The target is ribosomal protein L19 from Spiralia, possibly one domain of it: MSTLRLQKRLASKVLKCGKNKIWLDPNETNEIANANSRQNIRKLVKDGLIIRKPVKVPSRARVRKNAEARRKGRHMGHGKRKGS

The starting antibody Fv, numbered sequentially along each chain: VH: DVQLQESGPSLVKPSQTLSLTCSVTGDSVSTRFWSWIRKFPGNRLEYMGYVSYSGSTYYNPSLKSRISITRDTSKNQYYLDLNSVTTEDTATYYCANYNTIYWGQGTLVTVSA VL: DIVLTQSPATLSVTPGNSVSLSCRASQSVDFLVHWYQQKSHESPRLLIKYARQRHSGIPSRFSGSGSGTDFTLSINSVETEDFGMYFCQQLGTSNTTFGGGTKLEIK

Modelled complex:
């Protein structure tokens, strides 16, 4: 199985994010390996074979509601927004 | 502006092959992954399979011996063939893209003697 | 196959109230869940993609949350146009699967 290093690098440039934010569909590794240009990567993004992973949402600490009284008195969860 | 439209017979007899066409506009059949999904009476949805832009296919294991998904890039269409149908194959059939953002309008196919 | 269990099967609500619909996966699907609304005689309408991302044109009263095995679609201040069927879908495997649906109906 290919390491897909080229595809991850191209996807990073197309999606304008770090390589660690790139999800490659593990069920279609061979089809992704055939994508050797940014245009081909864009086609895979349109179909969802390559995704920019959603940011980690610290909203659990906020949304989890202060009902868990022993937590640091956090109010209603307005989780921090991360650019993505 | 991808648009998908199913066409084919609305009635098929048991043991025959159900054959449907999806006509694609607004994008090329050869550049994307295309799928078939069906909805049974009672609102159960079943993913049937897809064809990749390279022509490779994936089929739901429950249908594997009976299903074929093919395409004709010159007509910008892709197809569903489901062999040896029974009344349990009565459903509304949808074409869609791989991540199911675009759906056709659906076509009801009844399998009846 | 990954089984998606939606609950409740039917949810009766008075317009203006808020509701939450549950989708539970038999094994982890990470963030790979979509939510759909389907009204009679229509194709499914994508609401939320990848667990939390509202699809273009979907009103802000719809939101999604969860990851792993437990996912929630929330509708704040339900409007009369929101009644219908709601399905979740997992996209973590090639044999993508759908939940059995939740019917949202007027109380």
């Amino acid at each position: 199985m290919s390491t897909l290093r080229l595809q991850k690098r191209l996807a990073s440039k197309v999606l304008k994010c770090g390589k660690n934010k790139i999800w490659l569909d593990p069920n279609e590794t061979n089809e992704i390996a055939n994508a050797n240009s940014r245009q081909n990567i864009r086609k895979l993004v349109k179909d969802g074979l390559i995704i920019r992973k959603p940011v980690k949402v610290p909203s659990r600490a906020r949304v989890r509601k202060n009902a868990e009284a022993r937590r640091k008195g956090r109010h209603m969860g307005h989780g921090k927004r991360k650019g993505s | 502006d991808v648009q998908l439209q199913e066409s084919g017979p609305s009635l098929v007899k048991p043991s025959q092959t159900l054959s449907l066409t999806c006509s694609v506009t607004g994008d090329s059949v050869s550049t994307r992954f295309w799928s078939w999904i069906r909805k049974f009476p009672g609102n159960r949805l079943e993913y049937m399979g897809y064809v990749s832009y390279s022509g490779s296919t994936y089929y739901n294991p429950s249908l594997k011996s009976r299903i074929s998904i093919t395409r004709d890039t010159s007509k910008n269409q892709y197809y569903l063939d489901l062999n040896s149908v029974t009344t349990e194959d009565t459903a509304t059939y949808y074409c869609a893209n791989y991540n199911t953002i675009y759906w056709g309008q659906g076509t009801l196919v009844t399998v009846s003697a | 196959d990954i089984v998606l269990t939606q609950s409740p099967a039917t949810l009766s609500v008075t317009p203006g109230n808020s509701v939450s619909l549950s989708c539970r996966a038999s094994q982890s699907v990470d963030f790979l869940v979509h939510w759909y609304q389907q009204k009679s005689h229509e194709s499914p309408r994508l609401l939320i993609k990848y667990a939390r991302q509202r699809h273009s044109g979907i009103p802000s009263r719809f939101s999604g949350s969860g990851s792993g095995t437990d996912f929630t679609l929330s509708i704040n201040s339900v409007e009369t146009e929101d009644f219908g069927m709601y399905f979740c879908q997992q996209l973590g495997t090639s044999n993508t699967t759908f939940g059995g649906g939740t019917k949202l109906e007027i109380k």

All structures and outcomes here are computed predictions, and none comes from an assay.

## Variant 1: CDR-H2

VH Y50F, S52Y and S54K replace side chains that hydrogen-bond to target glutamates: Y50 to E28, and both serines to E31. The result is a large predicted loss, and the parent sequence stands. The complex cannot be placed reliably, so lost hydrogen bonds and added bulk are only plausible causes.

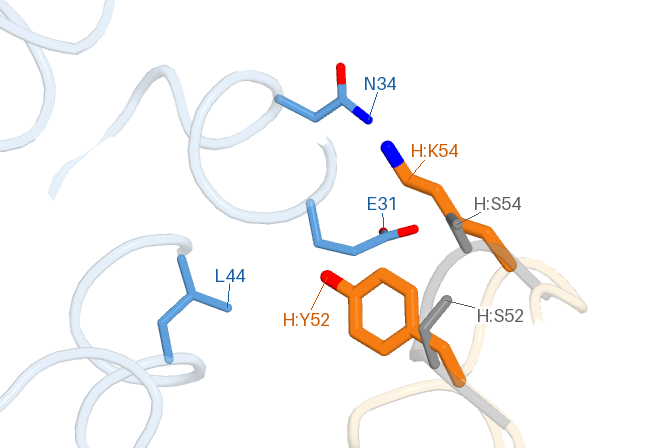
VH S52Y and S54K near target E31, N34 and L44, with old side chains gray, new ones orange and target residues blue. Throughout, dashed lines are the polar contacts of just the one model drawn; the text counts only contacts that most of the models share.

## Variant 2: CDR-H1 and H3

VH R32E replaces a salt-bridge partner of target D47, and VH Y98F removes the hydroxyl bonded to target D25. The pair gives a predicted loss and is dropped. VH E32 puts a negative charge beside D47, while F98 keeps only its packing on target L49. Either could be responsible.

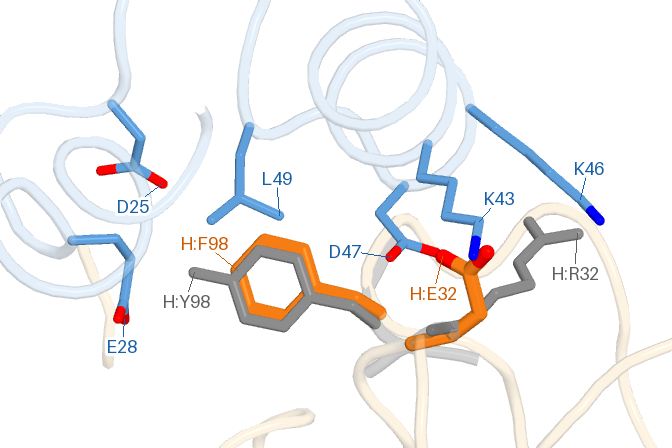
VH R32E and Y98F with target D25, K46, D47 and L49.

## Variant 3: CDR-L2 and L3

VL A51M changes a residue with no steady contact, and VL G92Y one that grazes target N27. A predicted gain makes this the parent sequence. VL M51 reaches target P54, while Y92 still only grazes N27. The added hydrophobic packing may explain the gain, though neither replacement is tested alone.

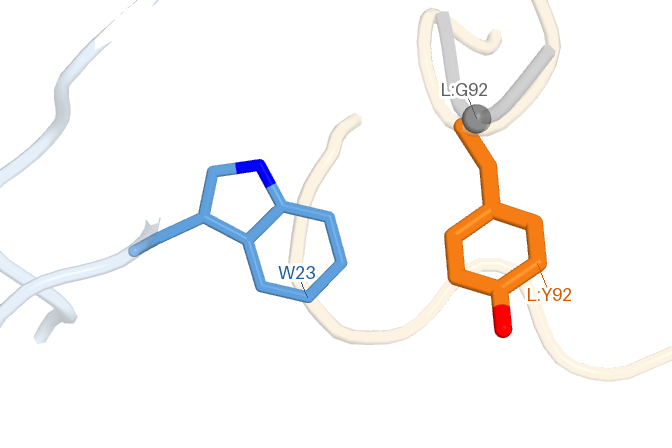
VL G92Y beside target W23.

## Variant 4: CDR-H2 and L2

VH Y53S removes a ring that packs on target L44 and bonds to the K43 and L44 backbone. VL R52N changes a residue bonded to the target V55 backbone. Both are carried forward on a predicted gain. VL N52 keeps that bond, VH S53 merely brushes target E31, and VH D27 gains a salt bridge to target K43. Shedding a positive charge near the target's lysines may help, but the contacts give no clear explanation.

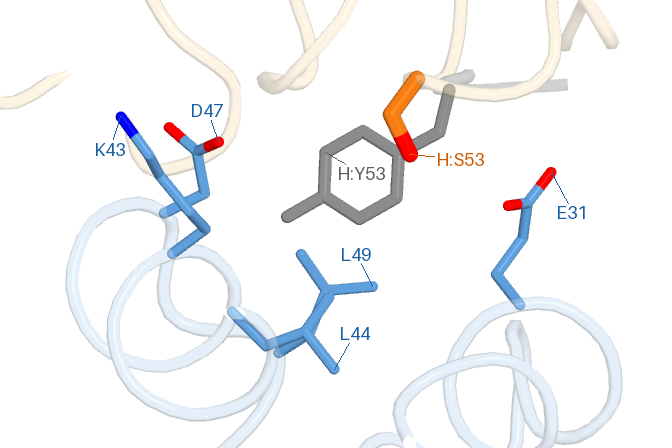
VH Y53S with target E31, K43 and L44.

## Variant 5: CDR-H2

VH S52Y and S54R replace both serines bonded to target E31. The predicted loss is large, so neither is kept. Although VH R54 forms a salt bridge with E31, VH D27 and T31 lose target K43, and VH F33 loses its backbone bond to target D47. Both variants containing Y52 fare badly, suggesting that the ring displaces neighbouring contacts.

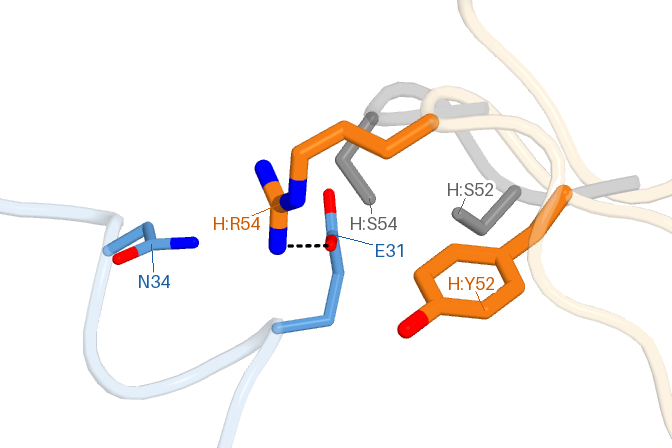
VH S52Y and S54R with target E31 and N34.

## Variant 6: CDR-H1 and H2

VH T31E, R32Q and S52R come together. T31 packs on target K43, R32 pairs with target D47 but lies close to the positive K46, and S52 bonds to target E31. The combination brings a predicted gain and becomes the parent sequence. VH E31 forms a salt bridge with K43, VH R52 forms one with target E28, and VH Q32 packs on K46 and D47. VH D27 switches from K43 to K46. Better charge matching probably outweighs the bonds lost to D47.

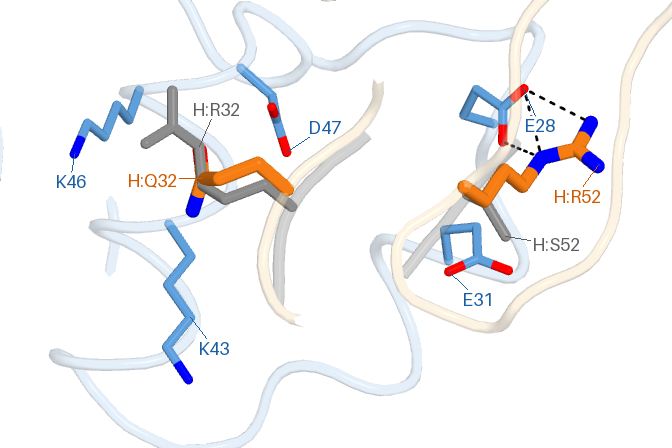
VH R32Q and S52R with target E28, E31, K46 and D47.

## Variant 7: CDR-H2 and L1

VH S54R replaces a hydrogen-bond partner of target E31, and VL L32V shortens a side chain resting on target W23. The prediction is essentially unchanged, and the parent sequence stays. VH R54 pairs with E31 and packs on target N34, while VL V32 still reaches W23. Arginine's acceptability here adds to the suspicion of Y52 in variant 5.

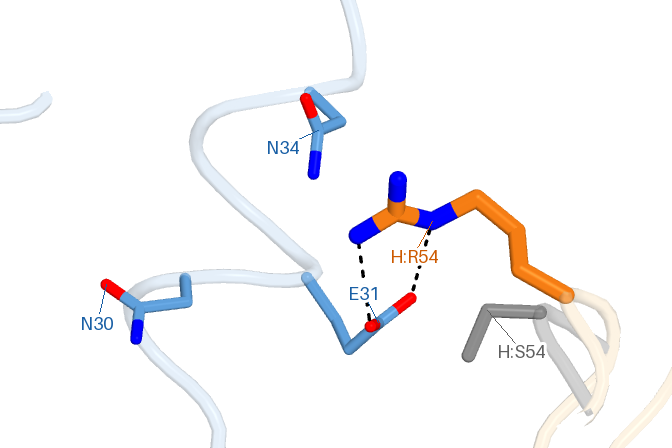
VH S54R with target N30, E31 and N34.

## Variant 8: CDR-H1 and L3

VH S30A alters a residue with no steady contact, and VL T93S one that skims target N27. With no predicted change, neither is adopted. The contacts stay as they were, as expected for small replacements at the rim.

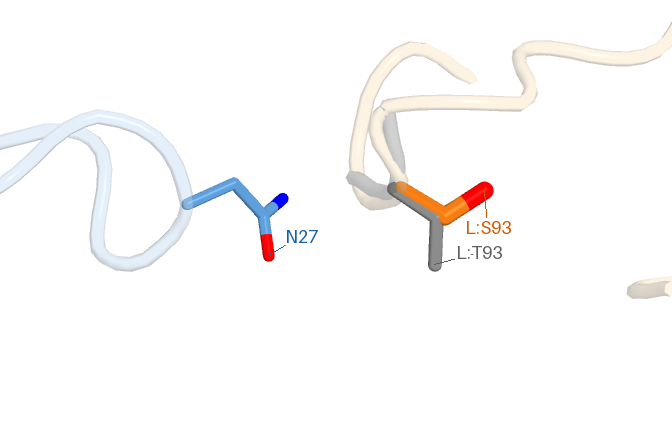
VL T93S beside target N27.

## Variant 9: the VL loops

VL L32D, Y50S and Y92F alter residues that respectively pack on target W23, pack on I51, and bond through the backbone to N27. A predicted loss rules the set out. VL F92 keeps the backbone bond, but D32 and S50 make only glancing contacts. Short polar side chains probably cover this hydrophobic patch poorly.

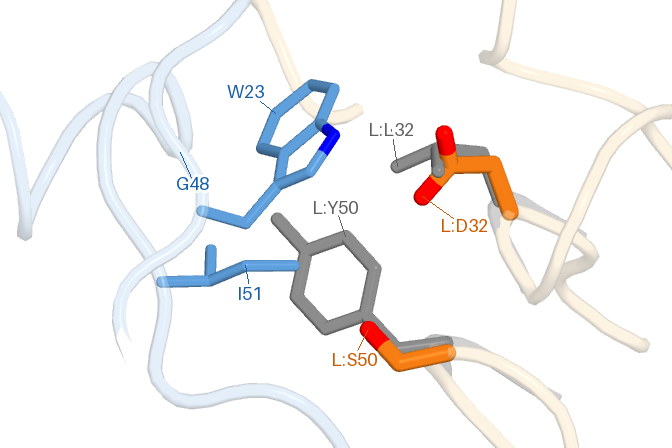
VL L32D and Y50S with target W23, G48 and I51.

## Variant 10: CDR-L3

VL Y92L changes the residue whose backbone bonds to target N27, and VL S94K one that brushes N27 and E28. The variant is predicted to be level with the parent sequence, which is retained. VL L92 keeps the bond, which needs no particular side chain, and K94 packs on N27 without forming a salt bridge.

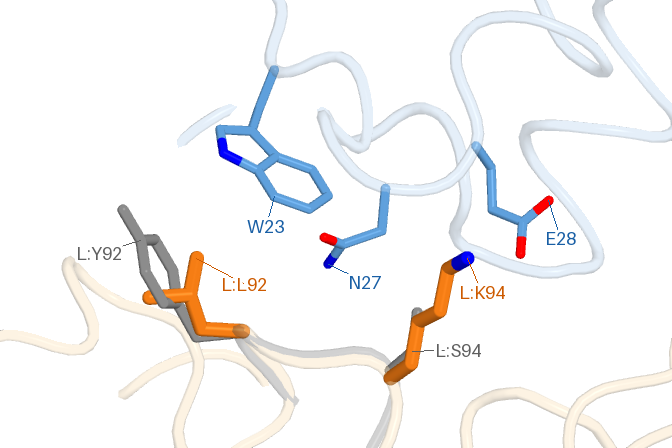
VL Y92L and S94K with target W23, N27 and E28.

## Variant 11: CDR-H1 and L1

VH F33T removes a ring lying against target E28, E31, D47 and L49. VL F31I removes another spanning target W23, I51, K53 and P54, and VL L32V trims a W23 contact. A large predicted loss follows, and all are discarded. VH T33 bonds to D47 but loses the packing, and VL I31 reaches only P54. Since V32 is tolerated in variant 7, losing one or both rings is the likely cause.

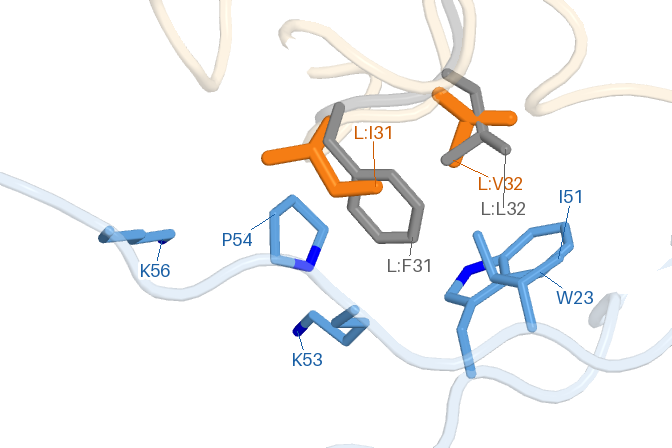
VL F31I and L32V with target W23, I51, K53 and P54.

## Variant 12: CDR-H3 and L2

VH Y98N replaces a tyrosine that bonds to target D25 and packs on D47 and L49. VL Y50H changes the ring on target I51. The predicted effect is neutral, leaving the parent sequence in place. VL H50 still packs on I51, and VH N98 bonds to the D47 backbone, perhaps offsetting the lost tyrosine contacts.

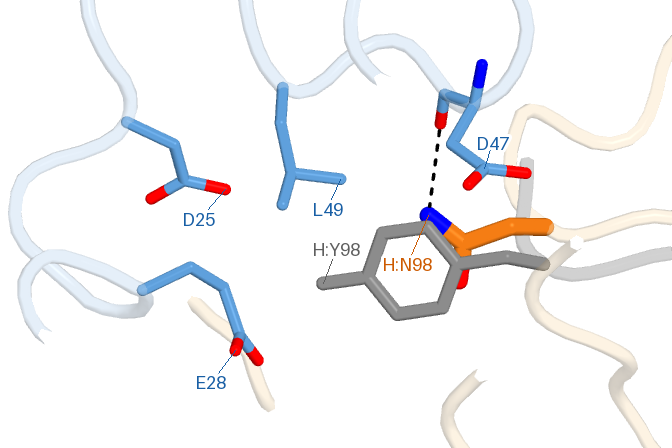
VH Y98N with target D25, D47 and L49.

## Variant 13: CDR-H1 and L3

VH Q32G removes the side chain packed on target K46 and D47, alongside VL T93S near target N27. This is a predicted loss and is not kept. VH G32 hardly reaches D47, and VH F33 and Y98 also lose their hold on it. With S93 tolerated in variant 8, the likely cause is glycine's missing bulk or added flexibility.

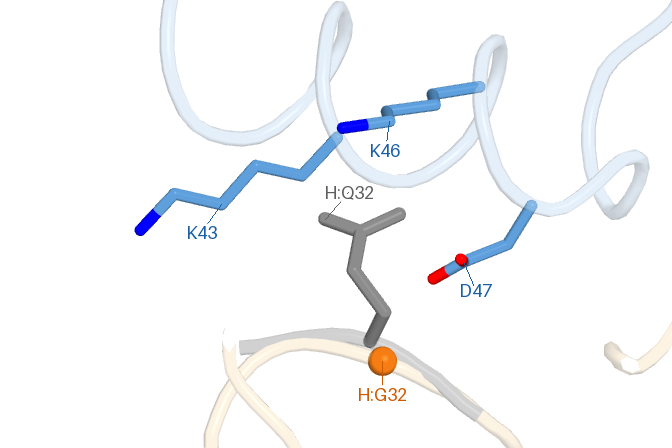
VH Q32G with target K43, K46 and D47.

## Variant 14: CDR-H1 and H2

VH Q32Y changes the same K46 and D47 contact, and VH R52K the salt-bridge partner of target E28. No appreciable gain or loss is predicted, and the parent sequence remains. VH Y32 packs on target K43, K46 and D47, and K52 preserves the bridge. An uncharged side chain at 32 and a long cation at 52 appear sufficient.

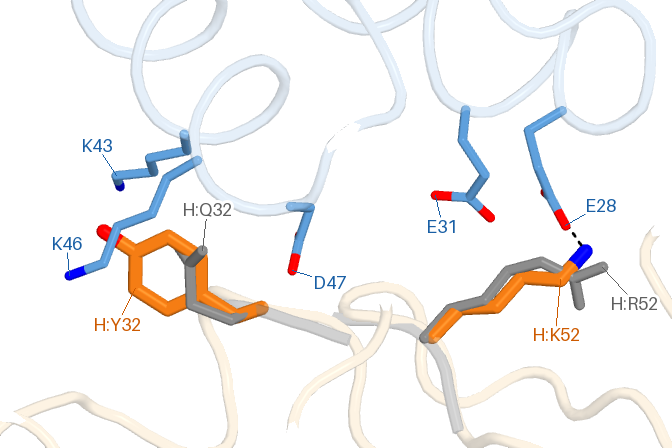
VH Q32Y and R52K with target E28, E31, K43, K46 and D47.

## Variant 15: CDR-H1 and L3

VH Q32R and F33H alter neighbours that both pack on target D47, and VL Y92F the residue bonded to target N27. Together they yield a predicted loss and are set aside. VH R32 regains the D47 salt bridge but again approaches target K46. VH H33 bonds to target E28 yet packs only on L49, and VL F92 loses the N27 bond. Any of these could contribute.

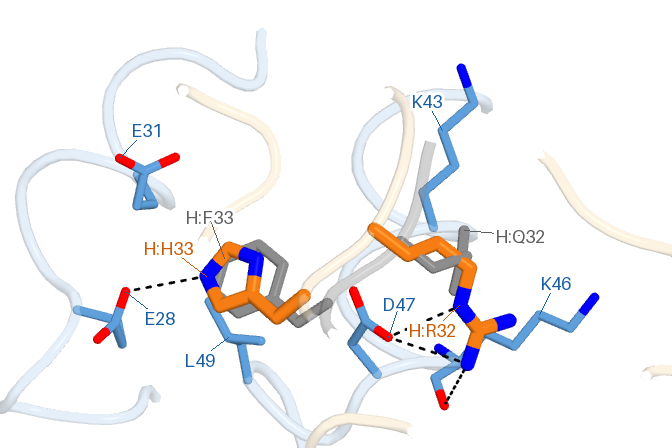
VH Q32R and F33H with target E28, K46, D47 and L49.

## Variant 16: CDR-H1 and L3

VH Q32K replaces the glutamine against target K46 and D47, while VL T93N changes a marginal contact with target N27. The outcome is a predicted loss, so the parent sequence holds. VH K32 sits near K46 without pairing with D47, whereas VL N93 remains marginal. Charge repulsion is the likelier explanation.

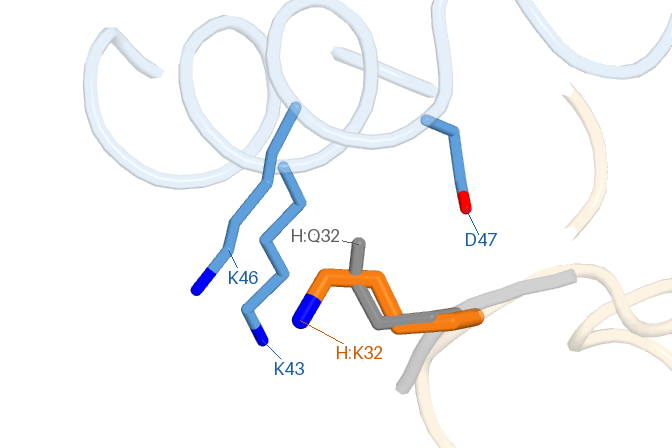
VH Q32K with target K43, K46 and D47.

## Variant 17: CDR-L1 and L2

VL F31W enlarges the ring on target W23, I51, K53 and P54, and VL N52V replaces the residue bonded to the target V55 backbone. The prediction barely moves, and neither is retained. VL W31 covers the same patch, while the V55 bond and the packing of VL M51 on P54 disappear. Either those contacts matter little or the larger ring compensates.

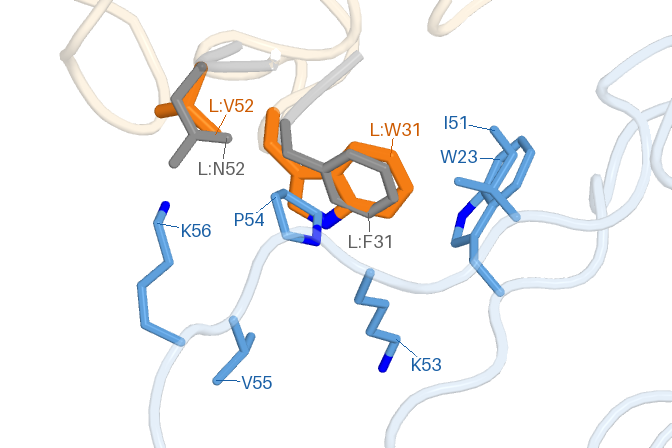
VL F31W and N52V with target W23, I51, K53, P54 and V55.

## What the predictions favor

The best design is variant 6, a large predicted gain over the start, with a confidently modelled interface. It carries VH T31E, R32Q, Y53S and S52R, and VL A51M, R52N and G92Y.

Its sequence: VH: DVQLQESGPSLVKPSQTLSLTCSVTGDSVSEQFWSWIRKFPGNRLEYMGYVRSSGSTYYNPSLKSRISITRDTSKNQYYLDLNSVTTEDTATYYCANYNTIYWGQGTLVTVSA VL: DIVLTQSPATLSVTPGNSVSLSCRASQSVDFLVHWYQQKSHESPRLLIKYMNQRHSGIPSRFSGSGSGTDFTLSINSVETEDFGMYFCQQLYTSNTTFGGGTKLEIK

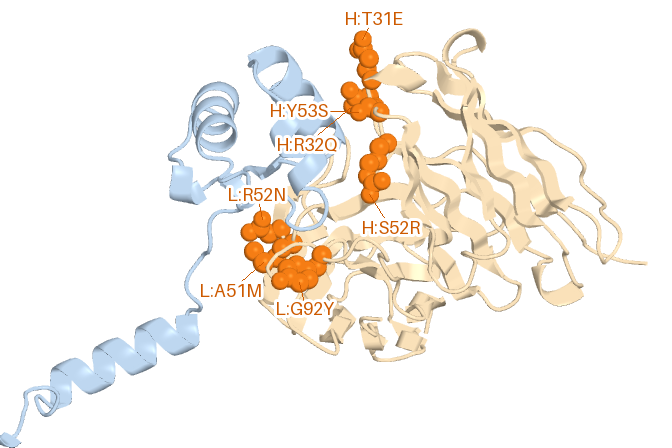
The final complex, with the target pale blue, the binder pale orange and side chains that differ from the start as orange spheres.

The predictions favor aromatic packing at two sites: phenylalanine at VH 33 over target L49 and its acidic neighbours, and phenylalanine or tryptophan at VL 31 across target W23, I51, K53 and P54. That second patch also suits leucine or valine at VL 32, a ring at VL 50 and possibly methionine at VL 51.

Around these, they favor matched charges: acids at VH 27 and 31 facing target K46 and K43, and arginine or lysine at VH 52 facing target E28. VH 32 touches both K46 and D47, and does best with a sizeable uncharged residue such as glutamine or tyrosine. VH Y50 and S54 supply hydrogen bonds to target E28 and E31, and VH N99 to the K46 and D47 backbone. VL 92 to 94 appear more permissive.

The predictions argue against tyrosine at VH 52, glycine or charge at VH 32, shrinking the central rings, and short polar residues over target W23 and I51. Each of these lessons rests on replacements made in combination.